Stepwise swaps in an antibody Fv against an acyl carrier protein

The target, an acyl carrier protein from Erwiniaceae: MVDDTQARVMALIEPWNGRSLLTFRKKTLTPEMSLNLDMKLDPEDAAECLQNVFDAFGMDSDEVAFSRYYPKNPGEAIPLTIGMLVESARARQWCYD

The starting Fv: VH: QVQLQESGPGLVKPSETLSLTCTVSGFSISDFSIHWVRQAPGKGLEWLGVITPDGDTYYNTPFTSRLTISVDTSKNQFSLKLSSVTAADTAVYYCARATDEGLAHWGQGTLVTVSS VL: EIVLTQSPDFQSVTPKEKVTITCRASQSVVRNLHWYQQKPDQSPKLLIKHRSTLESGIPSRFSGSGSGTDFTLTINSLEAEDAATYYCQQTGGAPLTFGQGTKLEIK

The site centres on a target loop running from Asn17 to Lys27, in which Leu21, Leu22 and Phe24 offer hydrophobic side chains. It also takes in Pro15 and Trp16, and a stretch from Met39 to Asp45 that ends in an acidic patch. Binder residues carry H: for the heavy chain or L: for the light chain, and unprefixed residues belong to the target. Numbering is sequential along each chain and follows no antibody scheme.

At the start, the heavy chain and CDR-L3 surround the hydrophobic loop, while CDR-L1 and CDR-L2 reach the acidic patch. All structures and binding effects here are computed, not measured. Each mutant is made from the best design so far, called the baseline, and compared with it.

1. Of the baseline and the H:p.Val50Met mutant, neither is predicted to be the better binder. Valine at this CDR-H2 position rests against Phe24, and methionine does the same, while L:Leu96 gains a contact with Leu21. Either hydrophobic side chain appears to serve, and the baseline keeps valine.

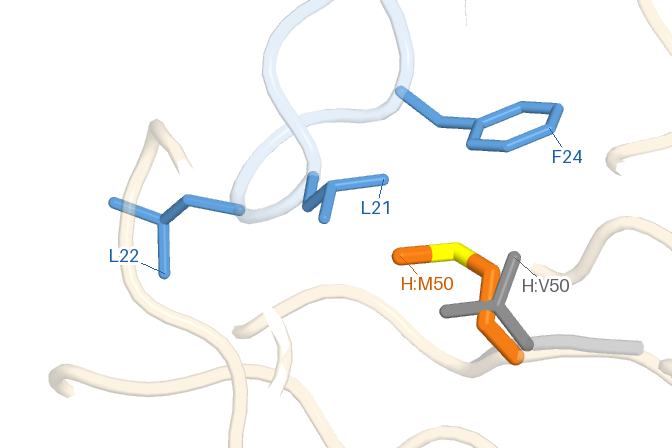
H:p.Val50Met beside target Leu21, Leu22 and Phe24, with the old side chain in gray, the new one in orange and target residues in blue. These views use one predicted model apiece and draw its polar contacts as dashes; a bond that most other predictions lack is treated as absent in the text.

2. In the prediction, the H:p.Thr99Gly mutant seems to bind less strongly than the baseline. This CDR-H3 threonine only grazes Leu21 and Leu22, and the mutant has no reliable bound structure, so contacts do not explain the loss. Glycine may make the loop too flexible to hold its neighbours in place. Threonine stays.

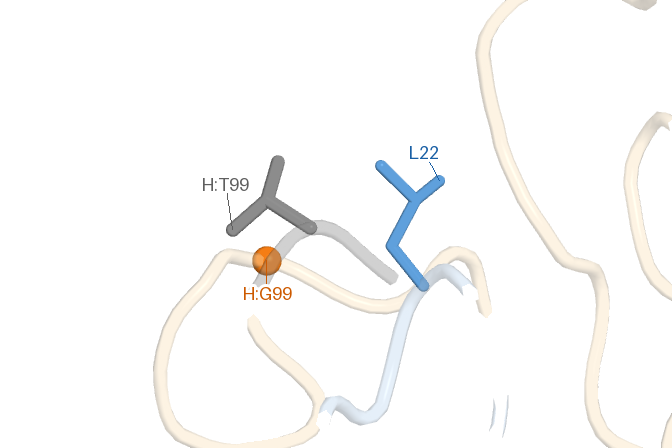
H:p.Thr99Gly near target Leu22, with the mutant laid onto the baseline's pose.

3. The affinity of the H:p.Asp31Tyr/H:p.Ala98Leu mutant is estimated to be far lower than the baseline's. H:Asp31 in CDR-H1 scarcely reaches Leu22, whereas H:Ala98 in CDR-H3 sits directly against Leu21. The mutant cannot be placed with confidence. Leucine may crowd a space that suits a methyl group, but the tyrosine could also be responsible, and both are dropped.

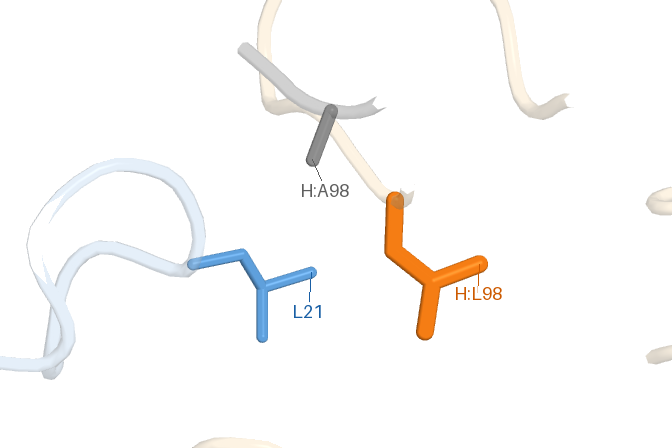
H:p.Ala98Leu with target Leu21.

4. For H:p.Phe32Tyr/H:p.Thr99Ser, the computed binding verdict is strongly unfavorable. Both original residues lie at the fringe of the interface, H:Phe32 of CDR-H1 near Leu22 and H:Thr99 near Leu21 and Leu22. The swaps look conservative, adding a hydroxyl and removing a methyl, yet no dependable complex emerges. These positions may help shape the binder's own loops. Neither swap is kept.

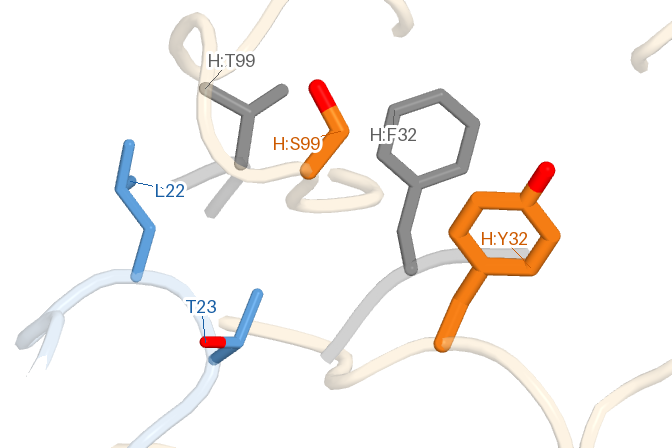
H:p.Phe32Tyr/H:p.Thr99Ser with target Leu22 and Thr23.

5. Between the baseline and the H:p.His35Met/H:p.Ala98Ile mutant, the better predicted binder is by far the baseline. H:His35 in CDR-H1 hydrogen-bonds to the Leu21 backbone and touches Phe24, while H:Ala98 meets Leu21. The mutant's placement is uncertain. Methionine is a poor substitute for a hydrogen-bonding ring, and branched isoleucine may be too bulky, so either swap could account for the result.

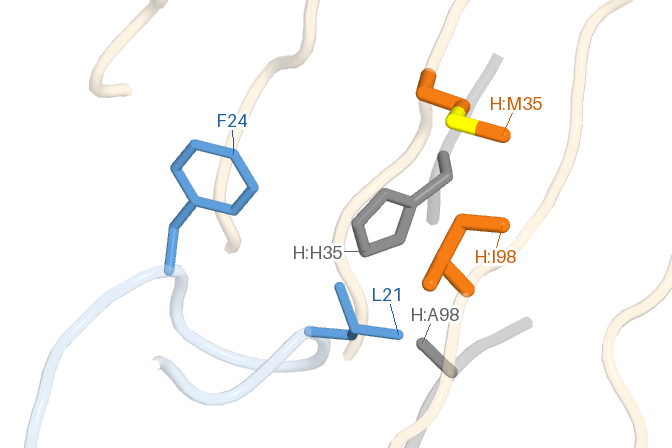
H:p.His35Met/H:p.Ala98Ile with target Leu21 and Phe24.

6. As modelled, the H:p.Thr52Leu/L:p.Ala94Tyr mutant seems to bind much less strongly than the baseline. H:Thr52 in CDR-H2 lies against Thr23, and L:Ala94 in CDR-L3 against Phe24. Both replacements are larger, and no trustworthy pose is found. Overfilling the space around the target loop is a plausible cause, and the pair is set aside.

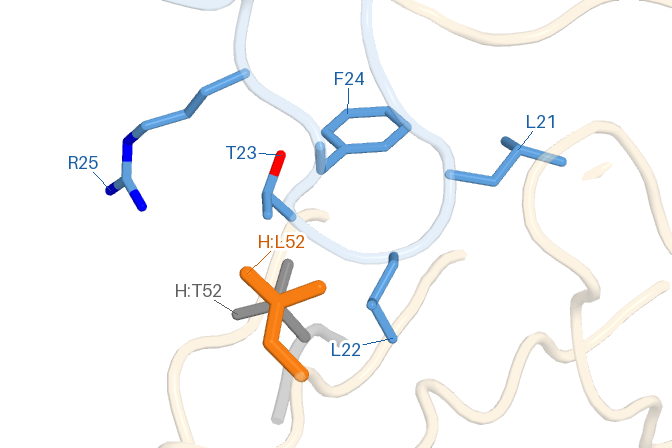
H:p.Thr52Leu with target residues Leu21 through Arg25.

7. The H:p.Pro53Val/L:p.Arg51Lys mutant's affinity is estimated to be higher than the baseline's. In CDR-H2, valine keeps proline's contact with Leu22 and adds a backbone-to-backbone hydrogen bond to it, plausibly because valine has the amide hydrogen that proline lacks. In CDR-L2, lysine retains arginine's salt bridges to Asp42 and Asp45 but gives up Glu44. Elsewhere, H:His35 now touches Leu21, the H:Asp100 backbone bonds to that of Leu21, and L:Arg31 trades its Asp45 salt bridge for a bond to the Trp16 backbone. The swaps cannot be credited separately, and both enter the baseline.

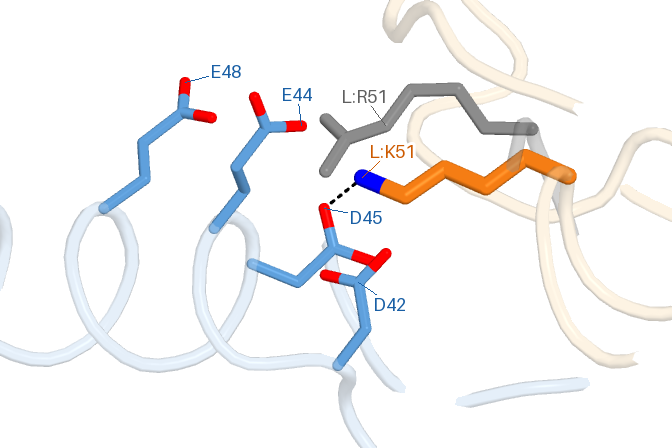
L:p.Arg51Lys with target Asp42, Glu44, Asp45 and Glu48.

8. Looking at H:p.Ala98Met/H:p.Asp100Val, the predicted verdict on binding is heavily unfavorable. H:Ala98 contacts Leu21, and H:Asp100, also in CDR-H3, hydrogen-bonds to Ser20 and the Leu21 backbone and pairs with Lys27. The mutant yields no convincing complex. Valine cannot reproduce the polar side-chain contacts, and methionine again puts bulk at H:98, so both are suspects. Neither is retained.

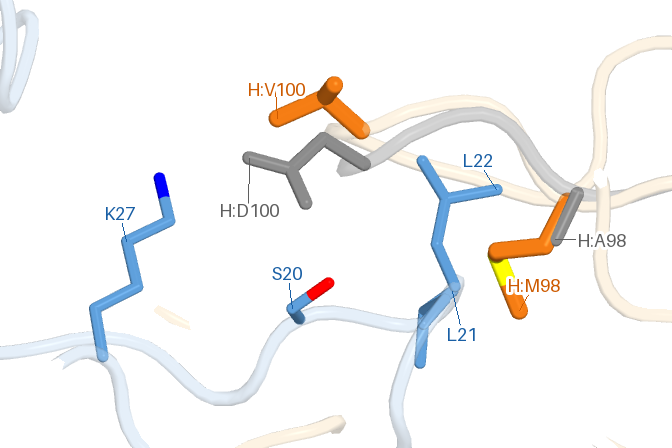
H:p.Ala98Met/H:p.Asp100Val laid onto the baseline's pose, with target Ser20, Leu21, Leu22 and Lys27.

9. Of the baseline and the H:p.Asp56Gly/H:p.Asp100Ser mutant, the baseline is expected to bind better. H:Asp56 in CDR-H2 forms a salt bridge with Arg25, whereas glycine makes no lasting contact. Serine at H:100 preserves the backbone bond to Leu21 but loses Ser20 and Lys27. A new contact between H:Thr52 and Leu22 apparently fails to offset removing acids that face the loop's basic end. Both aspartates stay.

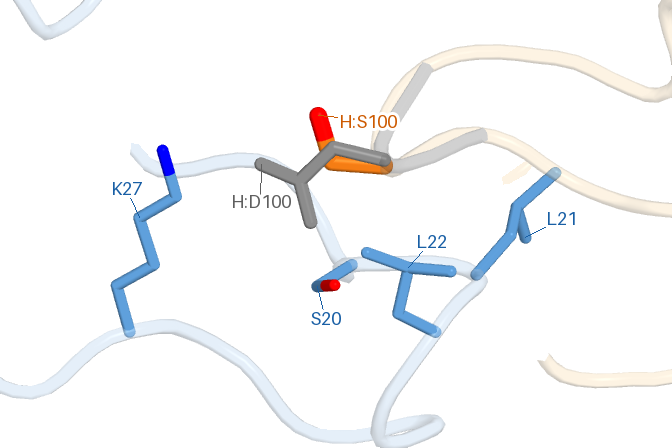
H:p.Asp100Ser with target Ser20, Leu21, Leu22 and Lys27.

10. The H:p.Tyr58Pro/H:p.Ala98Pro mutant seems, by prediction, to bind more strongly than the baseline. Proline at H:58 in CDR-H2 inherits tyrosine's contact with Phe24, and proline at H:98 inherits alanine's with Leu21. In addition, H:Phe32 settles against Leu22 and H:Leu103 against Leu21. Proline offers a compact nonpolar surface and restrains the backbone, which may suit H:98 better than the larger residues tried there. Either swap could supply the gain, and both are carried forward.

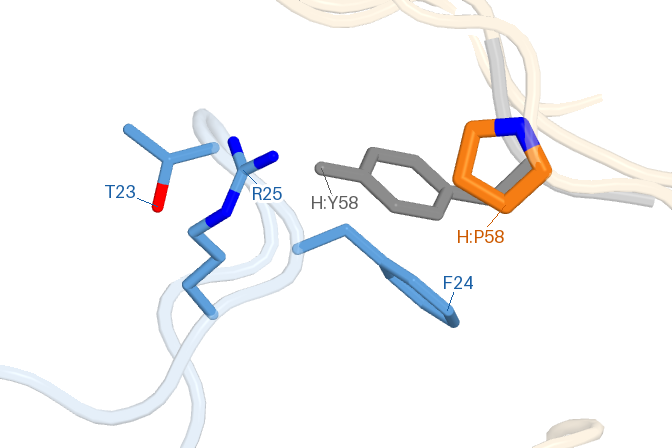
H:p.Tyr58Pro with target Thr23, Phe24 and Arg25.

11. The estimated affinity of the L:p.Arg31Glu mutant is far below the baseline's. This CDR-L1 arginine hydrogen-bonds to the backbones of Trp16 and Met39 and lies along Leu41 and Asp45. With glutamate, the binder has no well-defined position on the target. The likely reasons are that glutamate cannot donate those bonds and that it brings negative charge to an acidic patch. Arginine remains.

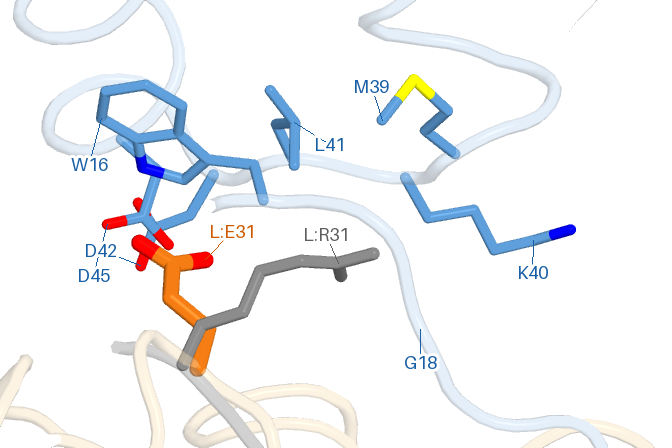
L:p.Arg31Glu laid onto the baseline's pose, with target residues including Trp16, Met39, Leu41, Asp42 and Asp45.

12. For H:p.Val53Pro/L:p.Lys51Arg, the modelled binding verdict is strongly unfavorable. These swaps undo those of mutant 7. Proline loses the backbone bond to Leu22 and now only brushes it, while arginine pairs with Asp45 and Glu48 in place of Asp42 and Asp45. H:Pro98 gains contact with Leu22, but L:Thr91 loses a backbone bond to Arg19. The reversal supports keeping valine and lysine, without showing which matters more.

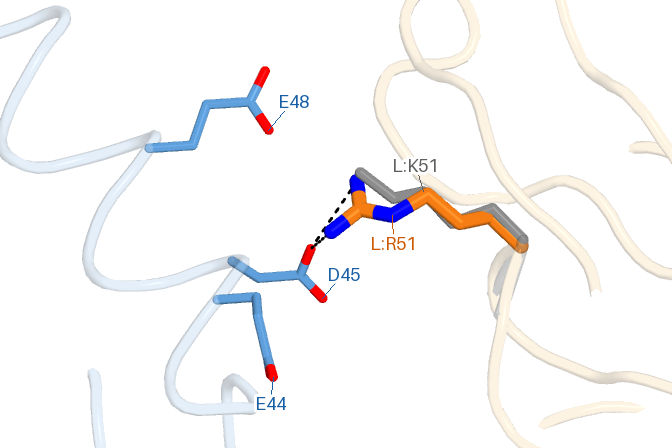
L:p.Lys51Arg with target Glu44, Asp45 and Glu48, with the baseline binder laid onto the mutant's pose.

13. Between the baseline and the L:p.Arg31Leu/L:p.Gly93Ala mutant, the baseline is predicted to be much the better binder. Leucine's side chain cannot make arginine's bonds to Trp16 and Met39, and the mutant's pose is unresolved. L:Gly93 in CDR-L3 only skims Arg19, although a methyl there could strain the loop. Losing arginine is a plausible cause, but the pairing leaves this open. Both swaps are discarded.

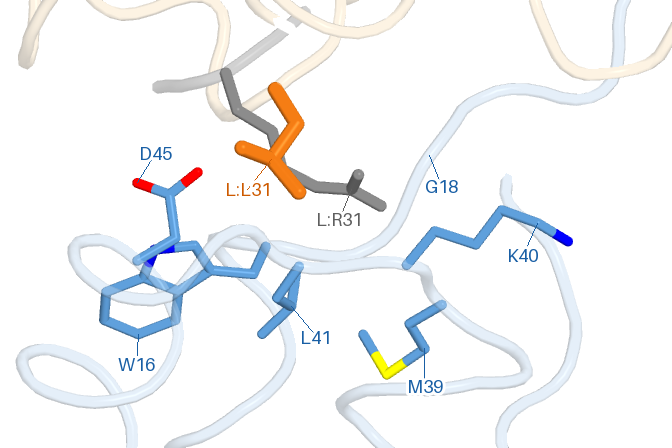
L:p.Arg31Leu laid onto the baseline's pose, with target residues including Trp16, Met39, Leu41 and Asp45.

14. It seems from the computation that the H:p.Gly102Thr mutant binds more strongly than the baseline. Glycine and threonine alike make only glancing contact with Leu21, so the benefit is probably indirect. H:Pro98 now reaches Leu22, and H:Glu101 lies against Gly18 and Arg19, although the salt bridge from H:Asp56 to Arg25 disappears. Threonine may steady CDR-H3 in a closer-fitting shape. It joins the baseline.

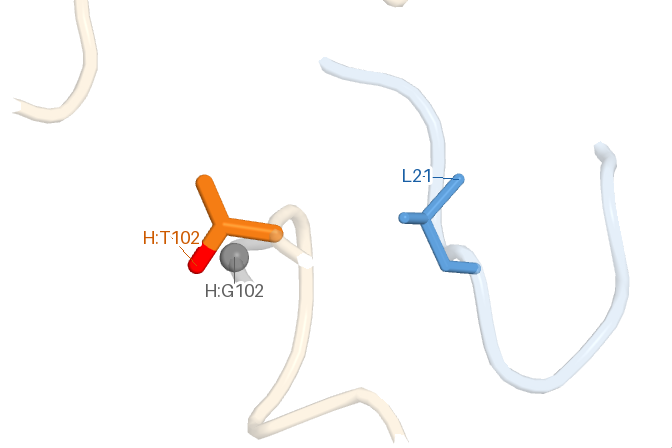
H:p.Gly102Thr with target Leu21.

15. The L:p.Arg31Tyr/L:p.Ser52Asn mutant's affinity is estimated to be lower than the baseline's. Tyrosine keeps the Trp16 backbone bond and rests against Trp16, Leu41 and Asp45, but lacks arginine's charge and its bond to Met39. In CDR-L2, asparagine loses serine's hydrogen bond to Asp42. The heavy chain shifts too: H:Asp100 lets go of Leu21 and Lys27, and H:Pro98 of Leu22, while H:Asp56 regains Arg25 and H:Glu101 picks up Ser20 and Leu21. The losses apparently outweigh the gains, and the baseline stands.

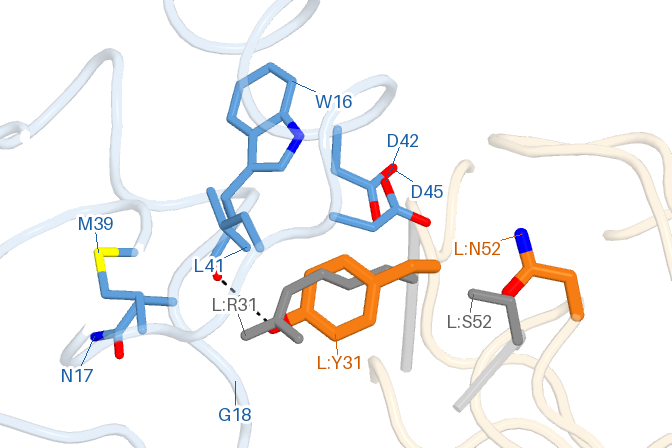
L:p.Arg31Tyr/L:p.Ser52Asn with target residues including Trp16, Met39, Leu41, Asp42 and Asp45.

16. Looking at H:p.His35Ile/H:p.Glu101Tyr, the computed binding verdict is very unfavorable. Isoleucine still touches Leu21 but loses histidine's hydrogen bond and its contact with Phe24. Tyrosine covers Gly18, Arg19 and Lys27 as glutamate does and adds Ser20, but replaces the Lys27 salt bridge with a hydrogen bond. Polar contacts appear elsewhere with Arg19, Ser20 and Arg25, yet H:Phe32 and H:Pro98 leave Leu22, and L:Asn32 loses its bond to Asn17. New contacts around the edge may not compensate for a looser hydrophobic centre. Neither swap is adopted.

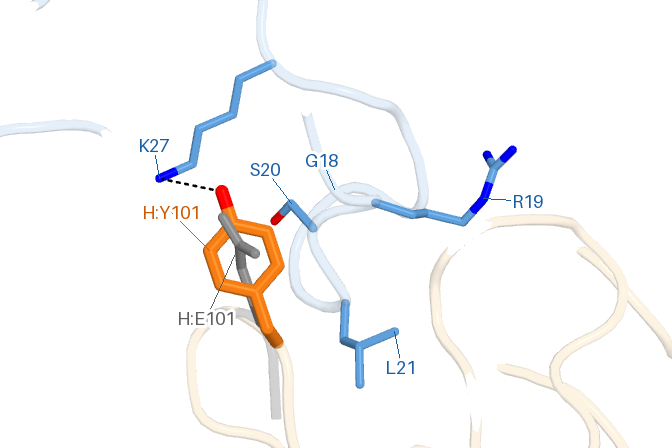
H:p.Glu101Tyr with target Gly18, Arg19, Ser20, Leu21 and Lys27.

17. Of the baseline and the H:p.Pro58Ile/L:p.Leu96Trp mutant, the better predicted binder is the baseline, by a wide margin. H:Pro58 touches Phe24, and L:Leu96 in CDR-L3 touches both Leu21 and Phe24. No reliable arrangement is found for the mutant. Tryptophan may take up room that these target side chains need, though losing the proline could also contribute.

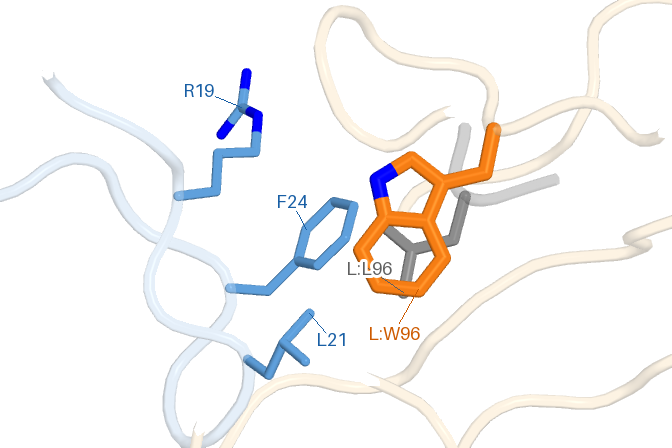
L:p.Leu96Trp with target Arg19, Leu21 and Phe24.

The best design overall is mutant 14, which carries H:p.Pro53Val/H:p.Tyr58Pro/H:p.Ala98Pro/H:p.Gly102Thr/L:p.Arg51Lys. It is predicted to bind far better than the starting Fv, and its interface is modelled with confidence.

Its sequence: VH: QVQLQESGPGLVKPSETLSLTCTVSGFSISDFSIHWVRQAPGKGLEWLGVITVDGDTPYNTPFTSRLTISVDTSKNQFSLKLSSVTAADTAVYYCARPTDETLAHWGQGTLVTVSS VL: EIVLTQSPDFQSVTPKEKVTITCRASQSVVRNLHWYQQKPDQSPKLLIKHKSTLESGIPSRFSGSGSGTDFTLTINSLEAEDAATYYCQQTGGAPLTFGQGTKLEIK

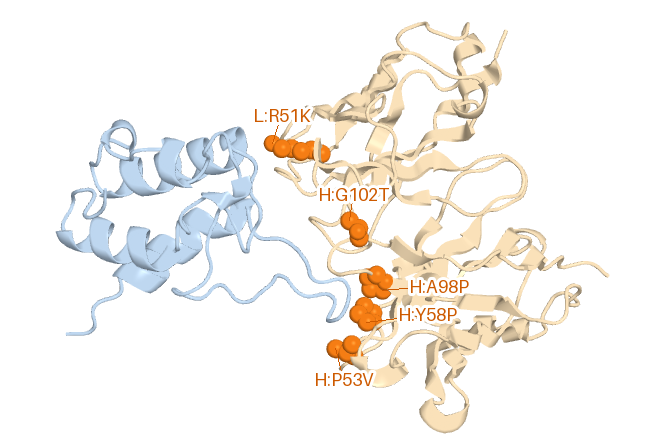
The whole final complex, with the target in pale blue, the binder in pale orange and the side chains that differ from the start as orange spheres.

Against this target, the predictions favor a close but uncrowded fit around Leu21, Leu22 and Phe24. Compact residues line it, including H:Val53, H:Pro58, H:Pro98, L:Ala94 and L:Leu96, alongside the rings of H:Phe32 and H:Trp47, and H:50 accepts valine or methionine. Hydrogen bonds from H:Ser33, H:His35 and the backbones of H:Val53 and H:Asp100 hold the target loop's main chain. Threonine is preferred to glycine at H:99 and H:102, even though neither position has much direct contact.

Around this centre, the predictions favor complementary charge: acids at H:54, H:100 and H:101 facing Arg25 and Lys27, and L:Lys51 with the small, polar L:Ser52 facing the acidic patch. L:31 does best as arginine, which bonds to the backbones of both Trp16 and Met39. The changes to avoid are an acid at L:31 and, on the less direct evidence of paired swaps, large side chains at H:98, L:94 or L:96, nonpolar replacements for H:His35, and removal of the CDR-H3 acids.